The bacterial toxin RelE poses a problem of mixed chemistry. Along one helix, a cluster of acidic side chains gives way to a glycine and exposed tyrosines, while a neighboring strand adds valine and tryptophan. A binder has to cover the nonpolar surface without leaving the nearby carboxylates cut off from water or polar partners.

Target sequence: MTNDTIKTVIWVNSAKEELLEFPEDVIDEIGYILYRVQINQNHPKIKPLKGFNGVFEIRSNYQTDTYRTIYAIKIDDTVYVLHAFKEKSPKGIKTPQQTIDLIQQRLQIAIQISQTRQS

Starting nanobody (VHH): EVQLVESGGGLVQPGGSLTLSCAASGFTVSTYGMAWYRQAPGKKRELVAYIRKRTTRFYMDSVKGRFTISRDNAKNSVYLQMNSLRAEDTAVYYCAKPSDPSGLLIEGNLDYWGQGTLVTVSS

Structure prediction before any mutation:
Amino acid sequence: MTNDTIKTVIWVNSAKEELLEFPEDVIDEIGYILYRVQINQNHPKIKPLKGFNGVFEIRSNYQTDTYRTIYAIKIDDTVYVLHAFKEKSPKGIKTPQQTIDLIQQRLQIAIQISQTRQS
Amino acid sequence: EVQLVESGGGLVQPGGSLTLSCAASGFTVSTYGMAWYRQAPGKKRELVAYIRKRTTRFYMDSVKGRFTISRDNAKNSVYLQMNSLRAEDTAVYYCAKPSDPSGLLIEGNLDYWGQGTLVTVSS
């Protein structure tokens, strides 16, 4: 069954401010990709985040830098944007543990937000 | 006061062309970026095209190659050139302004809308 309900977006903690620090062209691309997520459409730059269930990343390349935006969609019918950051390694070294810990922390906050909204 | 006024809609045959205009006041179009949305009867509003202050443009897949969004900064206006029109393009077309200069284009982040202009594609 195709769901044509438009998902809302909730920004967890400072995720929106983090995204808005990116270059304009990156903000535009990520915004469009998030819009596609809201209307239940896929995009080639969306990949599952390794080590998580129901958490995805958008990778936007701009000049020599990669910008990553992390979101969750398996909690309820909402897009929870968890974190946005510039990748620090030009060779794509694995995500630092500090960043993984932050994403996990904000995922738990998103779960709590969802539980509050369902009461 | 922010105002958006769409014009140029009308009745056109399949395969025909129309140019929609959006005259903006109360803000500078080149600062915010602008979007065209459309809503067919009984359907949800959907993004058609988006233009940022430089050359960045996005189009929904079904209109790519047929529609062109453009801007005239001197007239503070945005345009949608619609070619090779099809029956499924029948809708009320709205121009919309993002809430802030970031131009983040997600549903729910567009806080000013025009009244719309009707495009009917019918033989």
């Amino acid at each position: 069954m195709t769901n044509d309900t438009i998902k809302t977006v909730i920004w967890v903690n400072s995720a929106k401010e983090e995204l808005l620090e990116f270059p304009e062209d990156v903000i535009d691309e990520i915004g469009y990709i998030l819009y596609r997520v809201q209307i239940n459409q896929n995009h080639p730059k969306i990949k599952p985040l390794k080590g998580f269930n129901g958490v995805f990343e958008i990778r936007s390349n701009y000049q020599t830098d990669t910008y990553r935006t992390i979101y969750a969609i398996k909690i309820d019918d909402t897009v929870y944007v968890l974190h946005a950051f510039k990748e620090k390694s030009p060779k794509g070294i694995k995500t630092p543990q500090q960043t993984i810990d932050l994403i996990q922390q904000r995922l738990q906050i998103a779960i709590q937000i969802s539980q509050t909204r369902q009461s | 006061e922010v105002q958006l006024v769409e014009s140029g809609g009308g009745l056109v045959q399949p395969g025909g062309s129309l140019t929609l205009s959006c005259a903006a006041s109360g803000f500078t179009v080149s600062t915010y970026g602008m979007a065209w949305y459309r809503q067919a009867p009984g359907k949800k509003r959907e993004l058609v095209a988006y233009i940022r202050k430089r050359t960045t443009r996005f189009y929904m897949d079904s209109v790519k190659g047929r529609f062109t969004i453009s801007r005239d900064n001197a007239k503070n206006s945005v345009y949608l050139q619609m070619n090779s029109l099809r029956a499924e393009d029948t809708a009320v077309y709205y121009c919309a302004k993002p809430s802030d200069p970031s131009g983040l284009l997600i549903e729910g982040n567009l806080d000013y809308w025009g009244q719309g202009t009707l495009v009917t594609v019918s033989s």

Residues are numbered sequentially along each chain, without an antibody numbering scheme. All structures and outcomes here are computed predictions of the interface, and none has experimental support.

## Round 1: Tyr59

What happens on changing binder tyrosine 59 to isoleucine, in CDR2?

Prediction: The mutation is predicted to destabilize the complex. Tyr59 only grazes target Tyr32, yet the variant cannot be placed reliably on the target. So slight a contact does not explain the loss.

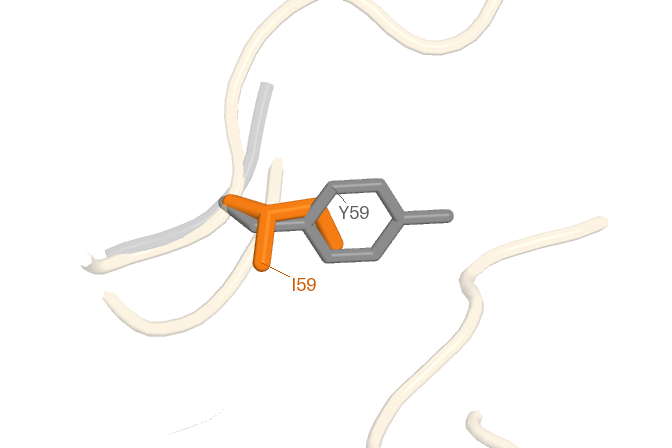
Tyrosine 59 to isoleucine is laid onto the earlier pose, with the old side chain gray and the new one orange; target residues, blue in close-ups, are too distant to appear. Throughout, dashed lines are the polar contacts of just the one model drawn; a bond that most other predictions lack is treated as absent in the text.

## Round 2: Tyr59

What about tyrosine 59 to serine at the same binder position?

Prediction: Predicted binding is about the same. Ser59 still brushes target Tyr32, so the ring seems dispensable. Elsewhere, binder Leu47 and Glu107 lose their packing with target Tyr32 and Tyr35, respectively, and binder Thr56 loses its hydrogen bond to target Asp25. The starting design remains the running best.

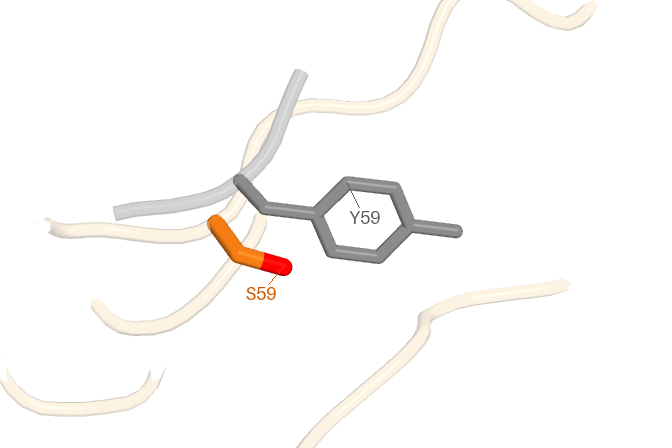
Tyrosine 59 to serine is shown, with no target residue near enough to draw.

## Round 3: Glu107

How does the binder respond to glutamate 107 to serine, in CDR3?

Prediction: Predicted affinity is essentially unchanged, and the mutation is not kept. Serine gives up contact with target Ile6 but still rests against target Tyr35. The hydrogen bond to target Gln38 survives because it comes from the binder's backbone.

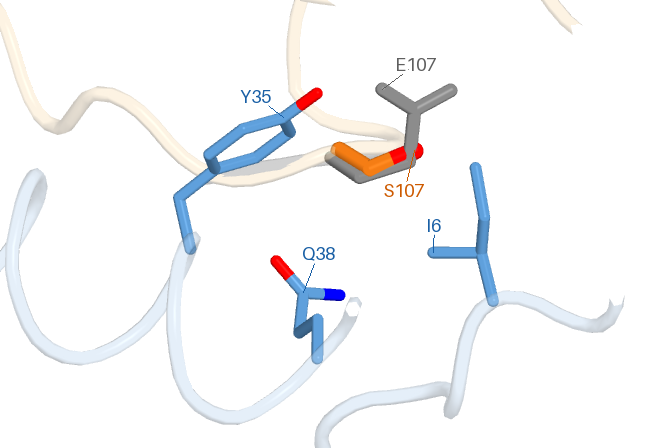
Glutamate 107 to serine is shown with target Ile6, Tyr35 and Gln38.

## Round 4: Arg52

What is the effect of arginine 52 to lysine in the binder's CDR2?

Prediction: The predicted effect is negative. Arg52 lies against target Glu24 and Asp28 and forms salt bridges with both, whereas the lysine variant has no dependable pose. The charge is conserved, so in this version of the binder, arginine's reach and broad guanidinium group may be what matters.

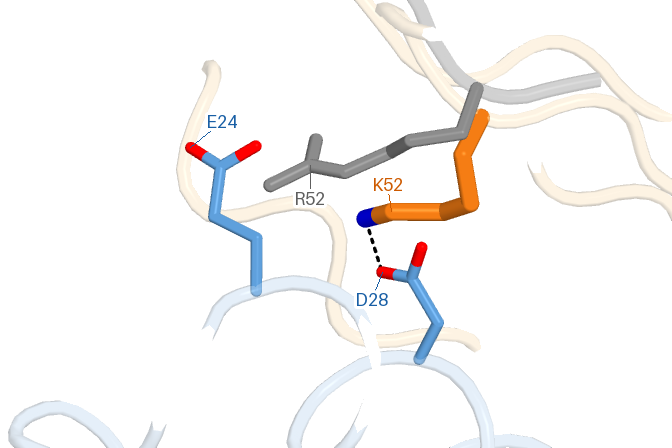
Arginine 52 to lysine is shown with target Glu24 and Asp28.

## Round 5: Glu107

What follows from changing binder glutamate 107 to glutamine?

Prediction: The predicted effect is neutral, and glutamate stays. The amide preserves the packing against target Ile6 and Tyr35, and the backbone still bonds to target Gln38. The negative charge here appears to contribute little.

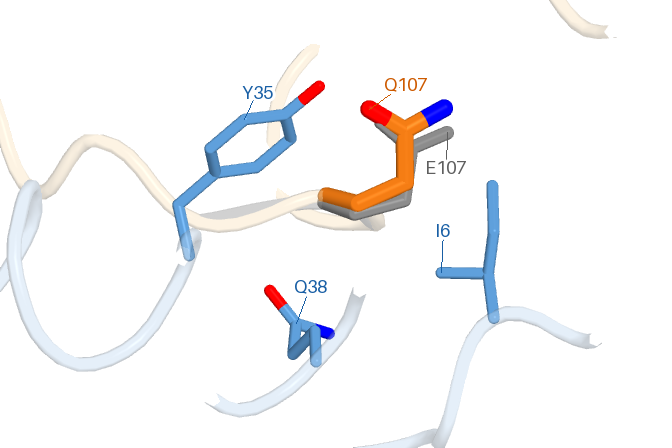
Glutamate 107 to glutamine appears beside target Ile6, Tyr35 and Gln38.

## Round 6: Leu104, Leu105 and Glu107

How does the binder fare with leucine 104 to isoleucine, leucine 105 to threonine and glutamate 107 to tyrosine, all in CDR3?

Prediction: Predicted binding is weaker. In the running best, Leu104 sits against target Trp11 and Ile27, Leu105 skims target Gly31, Tyr32 and Tyr35, and Glu107 meets target Ile6, Tyr35 and Gln38. The variant yields no reliable complex. Two adjacent beta-branched residues might strain the loop, but no single mutation can be blamed.

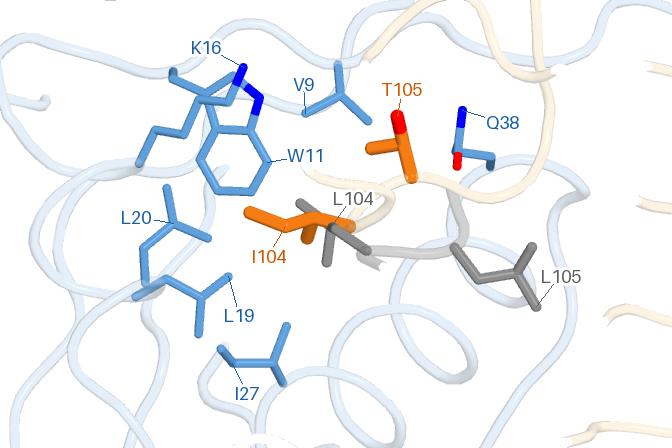
Leucine 104 to isoleucine and leucine 105 to threonine are shown with target residues including Val9, Trp11 and Ile27.

## Round 7: Leu105

What does binder leucine 105 to isoleucine do?

Prediction: Predicted affinity holds level. Ile105 packs against target Tyr32, which leucine only grazes, and binder Arg54 gains a salt bridge with target Asp25. The added contacts bring no clear advantage, so leucine stays.

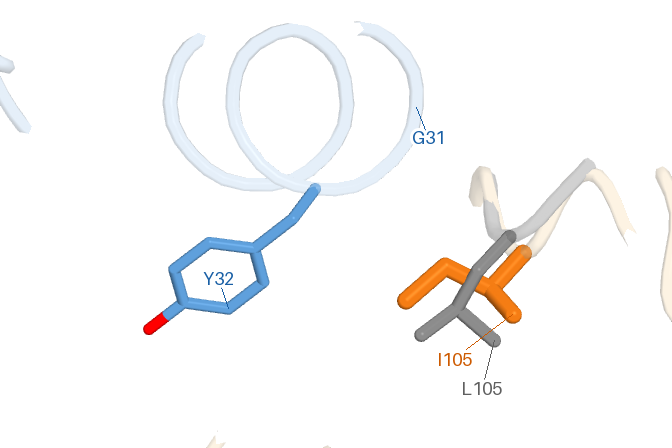
Leucine 105 to isoleucine is shown with target Gly31 and Tyr32.

## Round 8: Glu107

What comes of shortening binder glutamate 107 to aspartate?

Prediction: The complex is predicted to be about as stable as before. Asp107 loses the contacts with target Ile6, Tyr35 and Gln38 and just reaches target Val9. Binder Leu47 loses its backbone hydrogen bond to target Tyr35, and CDR2 packing is redistributed around target Glu24 and Ile27. These changes may offset one another, and the starting design is still the running best.

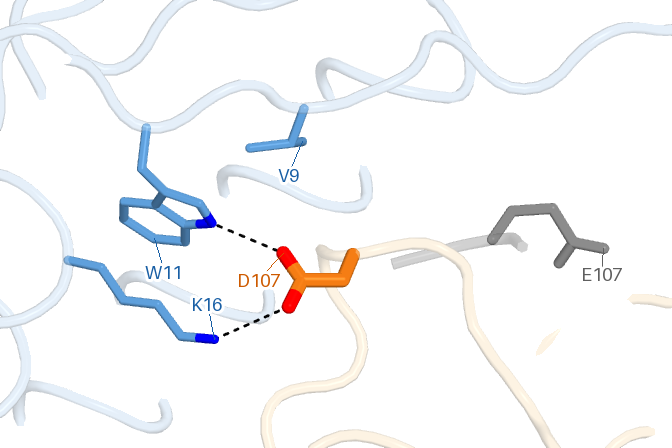
Glutamate 107 to aspartate is shown with target Val9, Trp11 and Lys16, with the old binder laid onto the new pose.

## Round 9: Leu104

What happens on changing leucine 104 to glycine in the binder's CDR3?

Prediction: The mutation is predicted to stabilize the complex greatly, and this becomes the running best. Leucine's packing against target Trp11 and Ile27 disappears, and Gly104 only brushes target Asp28. The binder shifts, and its Glu107 gains packing with target Val9 and a hydrogen bond to target Gln38. Binder Leu47, Lys53 and Thr56 each lose a contact, with target Tyr32, Glu24 and Asp25 respectively.

The contacts alone hardly account for so large a gain. Removing bulk, or allowing backbone angles that glycine adopts easily, may let the loop settle more comfortably against the helix.

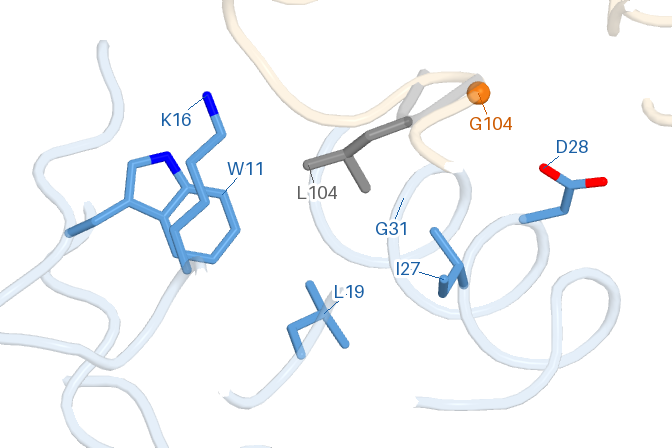
Leucine 104 to glycine is shown with target residues including Trp11, Ile27 and Asp28.

## Round 10: Arg52, Arg54 and Asp100

What results from combining binder arginine 52 to lysine and arginine 54 to serine in CDR2 with aspartate 100 to tyrosine in CDR3?

Prediction: Predicted affinity is higher, and all three mutations are carried forward. Lys52 lies against target Asp28 without arginine's salt bridges. Ser54 hydrogen-bonds to target Asp25, where Arg54 has no consistent partner. Asp100 grazes target Leu20, while Tyr100 makes no lasting contact. Elsewhere, binder Ser102 and Glu107 gain packing with target Glu24 and Thr8, respectively, and the backbone of binder Gly103 bonds to target Asp28.

The credit cannot be divided among the three. Lys52 alone is unfavorable in round 4, so its effect may depend on the shifted pose, or its companions may outweigh it.

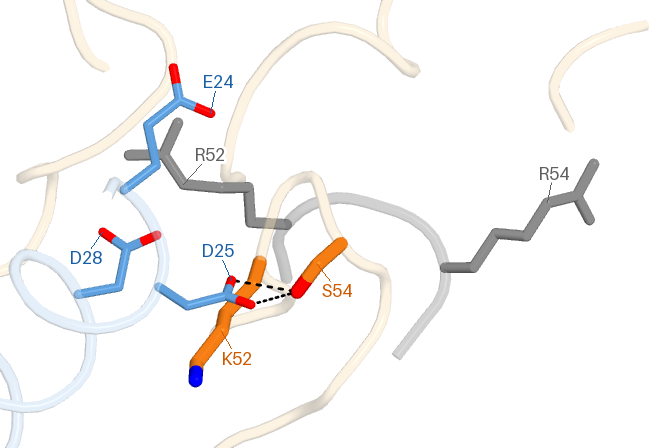
Arginine 52 to lysine and arginine 54 to serine are shown with target Glu24, Asp25 and Asp28.

## Round 11: Phe58, Ser102 and Leu105

How does the binder respond to phenylalanine 58 to alanine in CDR2, with serine 102 to threonine and leucine 105 to serine in CDR3?

Prediction: Predicted binding is far weaker. In the running best, Phe58 covers target Asp28, Glu29 and Tyr32, Ser102 meets target Glu24, and Leu105 now lies over target Gly31 and Tyr32. The variant has no trustworthy pose. Stripping two hydrophobic side chains from the helix is a plausible cause, though the mutations are not separated.

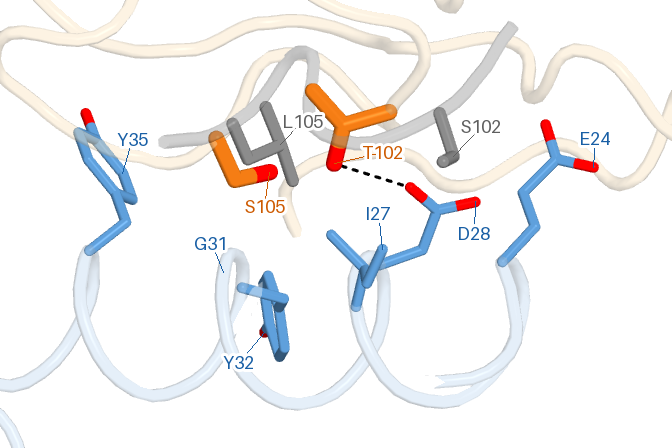
Leucine 105 to serine and serine 102 to threonine appear with target residues including Glu24, Gly31 and Tyr32.

## Round 12: Phe58, Ser102 and Gly103

What about binder phenylalanine 58 to tyrosine, serine 102 to glycine and glycine 103 to glutamate together?

Prediction: The predicted effect is strongly negative. Tyr58 keeps target Glu29 and Tyr32 but loses Asp28, and Gly102 only skims target Glu24 and Ile27. Glu103 grazes target Leu20 and Ile27 and lacks glycine's backbone hydrogen bond to target Asp28. New packing between binder Ile106 and target Ile27 does not compensate. The lost bond and an extra carboxylate near an acidic patch could both contribute.

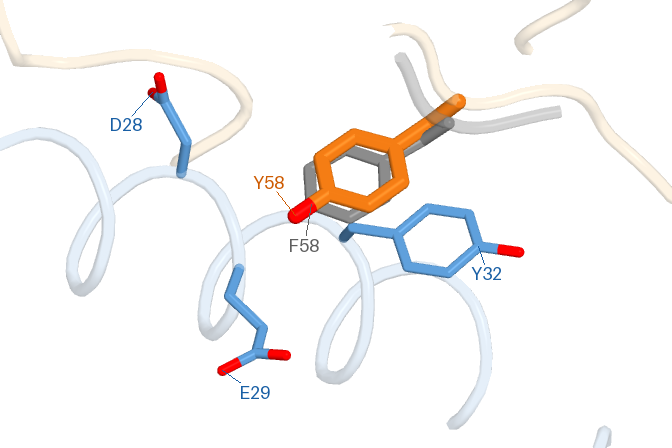
Phenylalanine 58 to tyrosine is shown with target Asp28, Glu29 and Tyr32.

## Round 13: Gly103

What does binder glycine 103 to asparagine do on its own?

Prediction: Predicted affinity is much lower. The backbone hydrogen bond to target Asp28 is lost, leaving glancing contacts with target Leu20, Ile27 and Asp28. The same bond disappears with glutamate in round 12, which suggests that a side chain here, charged or neutral, keeps the backbone from approaching the helix.

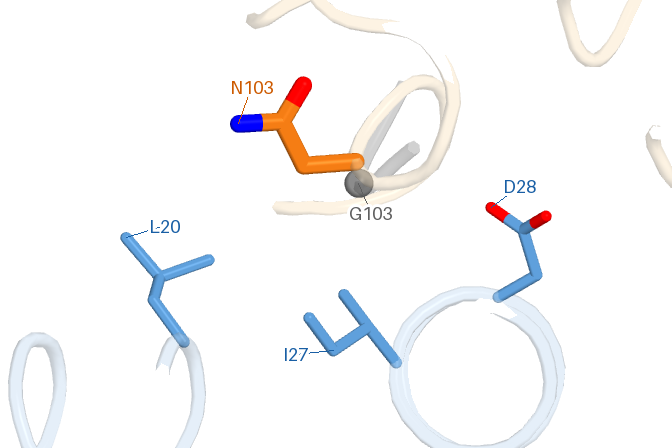
Glycine 103 to asparagine is shown with target Leu20, Ile27 and Asp28.

## Round 14: Ser54, Leu105 and Asn109

What follows from binder serine 54 to histidine in CDR2, plus leucine 105 to tyrosine and asparagine 109 to aspartate in CDR3?

Prediction: The set is predicted to destabilize the complex severely. It replaces Ser54, which bonds to target Asp25, Leu105, which covers target Gly31 and Tyr32, and Asn109, which lightly touches target Lys16. No reliable pose emerges, and this round cannot say which change is responsible.

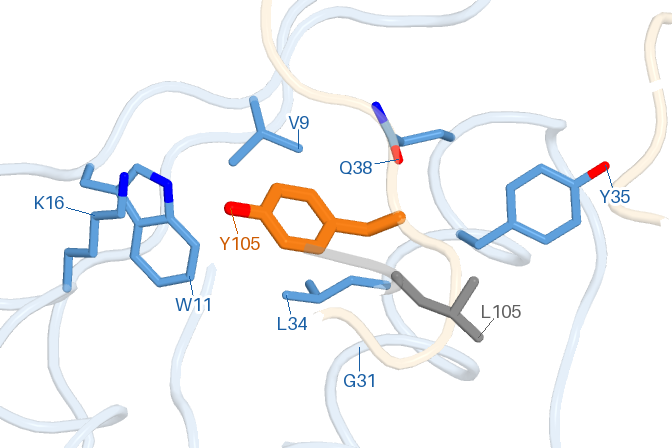
Leucine 105 to tyrosine is shown with target residues including Trp11, Gly31 and Tyr35.

## Round 15: Leu105

How does binder leucine 105 to tyrosine fare alone?

Prediction: Predicted binding is far weaker, so this mutation could by itself account for round 14. The variant again cannot be placed with confidence. Target Gly31 has no side chain and leaves a shallow hollow beside Tyr32, which probably accommodates leucine better than a long, rigid phenol.

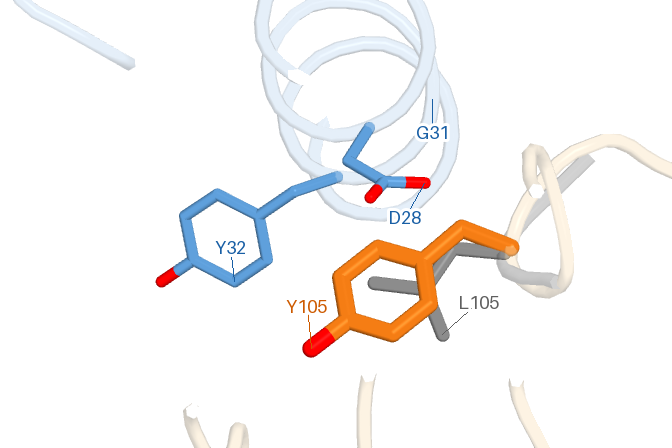
Leucine 105 to tyrosine is shown with target Asp28, Gly31 and Tyr32.

## Round 16: Ile106

What is the effect of isoleucine 106 to proline in the binder's CDR3?

Prediction: Predicted affinity is sharply lower. Ile106 spans target Trp11 on the strand and Gly31 on the helix, while the proline variant finds no convincing pose. Proline reduces hydrophobic reach, removes the backbone NH and restricts the loop, and any of these could matter.

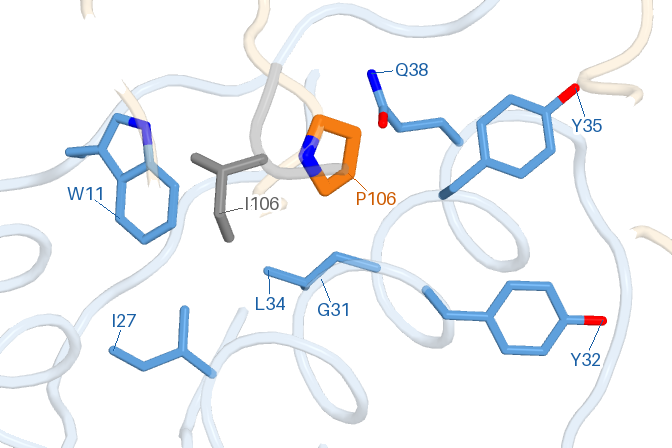
Isoleucine 106 to proline appears with target residues including Trp11, Gly31 and Leu34.

## Round 17: Lys52

What happens on changing lysine 52 to threonine in the binder's CDR2?

Prediction: Predicted binding is stronger, and the mutation is kept. Threonine rests against target Asp28 as lysine does, while binder Tyr50 loses its hydrogen bond and packing with that residue. The contacts do not explain the gain. Lys52 makes no salt bridge in this pose, so a shorter, less flexible side chain may supply the same packing at lower cost.

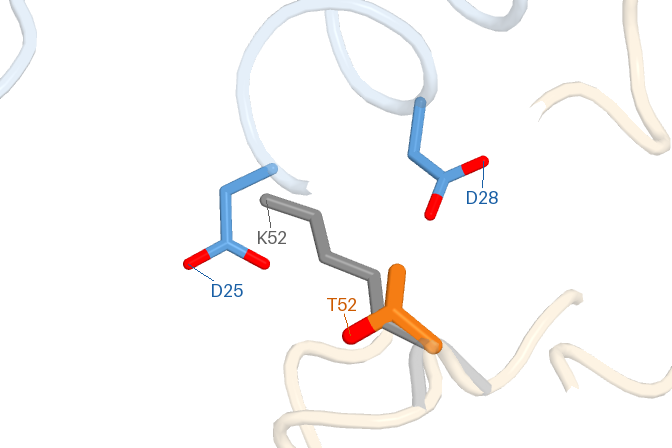
Lysine 52 to threonine is shown with target Asp25 and Asp28.

## What this target wants

The overall best design is the one from round 17: EVQLVESGGGLVQPGGSLTLSCAASGFTVSTYGMAWYRQAPGKKRELVAYITKSTTRFYMDSVKGRFTISRDNAKNSVYLQMNSLRAEDTAVYYCAKPSYPSGGLIEGNLDYWGQGTLVTVSS

It carries arginine 52 to threonine, arginine 54 to serine, aspartate 100 to tyrosine and leucine 104 to glycine. Its predicted binding is far stronger than the starting design's, and its interface is modelled with confidence.

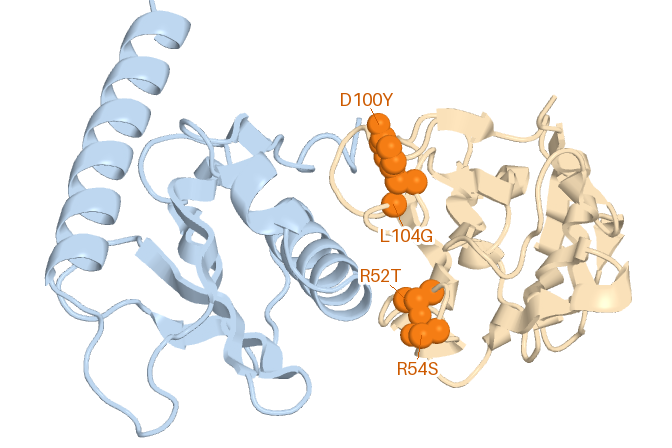
The whole final complex shows the target in pale blue and the binder in pale orange, with side chains that differ from the start as orange spheres.

The predictions favor a CDR3 with two glycines followed by two aliphatic residues. Binder Gly103 offers its backbone to target Asp28, and Gly104 brings the largest predicted gain. Binder Leu105 and Ile106 then cover target Gly31, Tyr32 and Trp11. Position 107 is more permissive, accepting serine, glutamine or aspartate, at least in the starting design.

At the acidic patch, the predictions favor small polar residues at binder positions 52 and 54 once Gly104 is present, while binder Lys53 keeps a salt bridge to target Glu24. Ser54 and Tyr100 are never tested alone, so their individual value is uncertain. Further along the helix, binder Phe58 covers target Asp28, Glu29 and Tyr32, framework Leu47 and Met60 lie against target Tyr35, and framework Asp61 pairs with target Arg36.

In the binder, the predictions argue against a side chain at 103, tyrosine at 105, proline at 106 and isoleucine at 59. Replacing Phe58 or putting a small polar residue at 105 also looks risky, though that evidence comes only from combined mutations. Overall, they favor a close fit to the helix over matching every target carboxylate with a positive charge.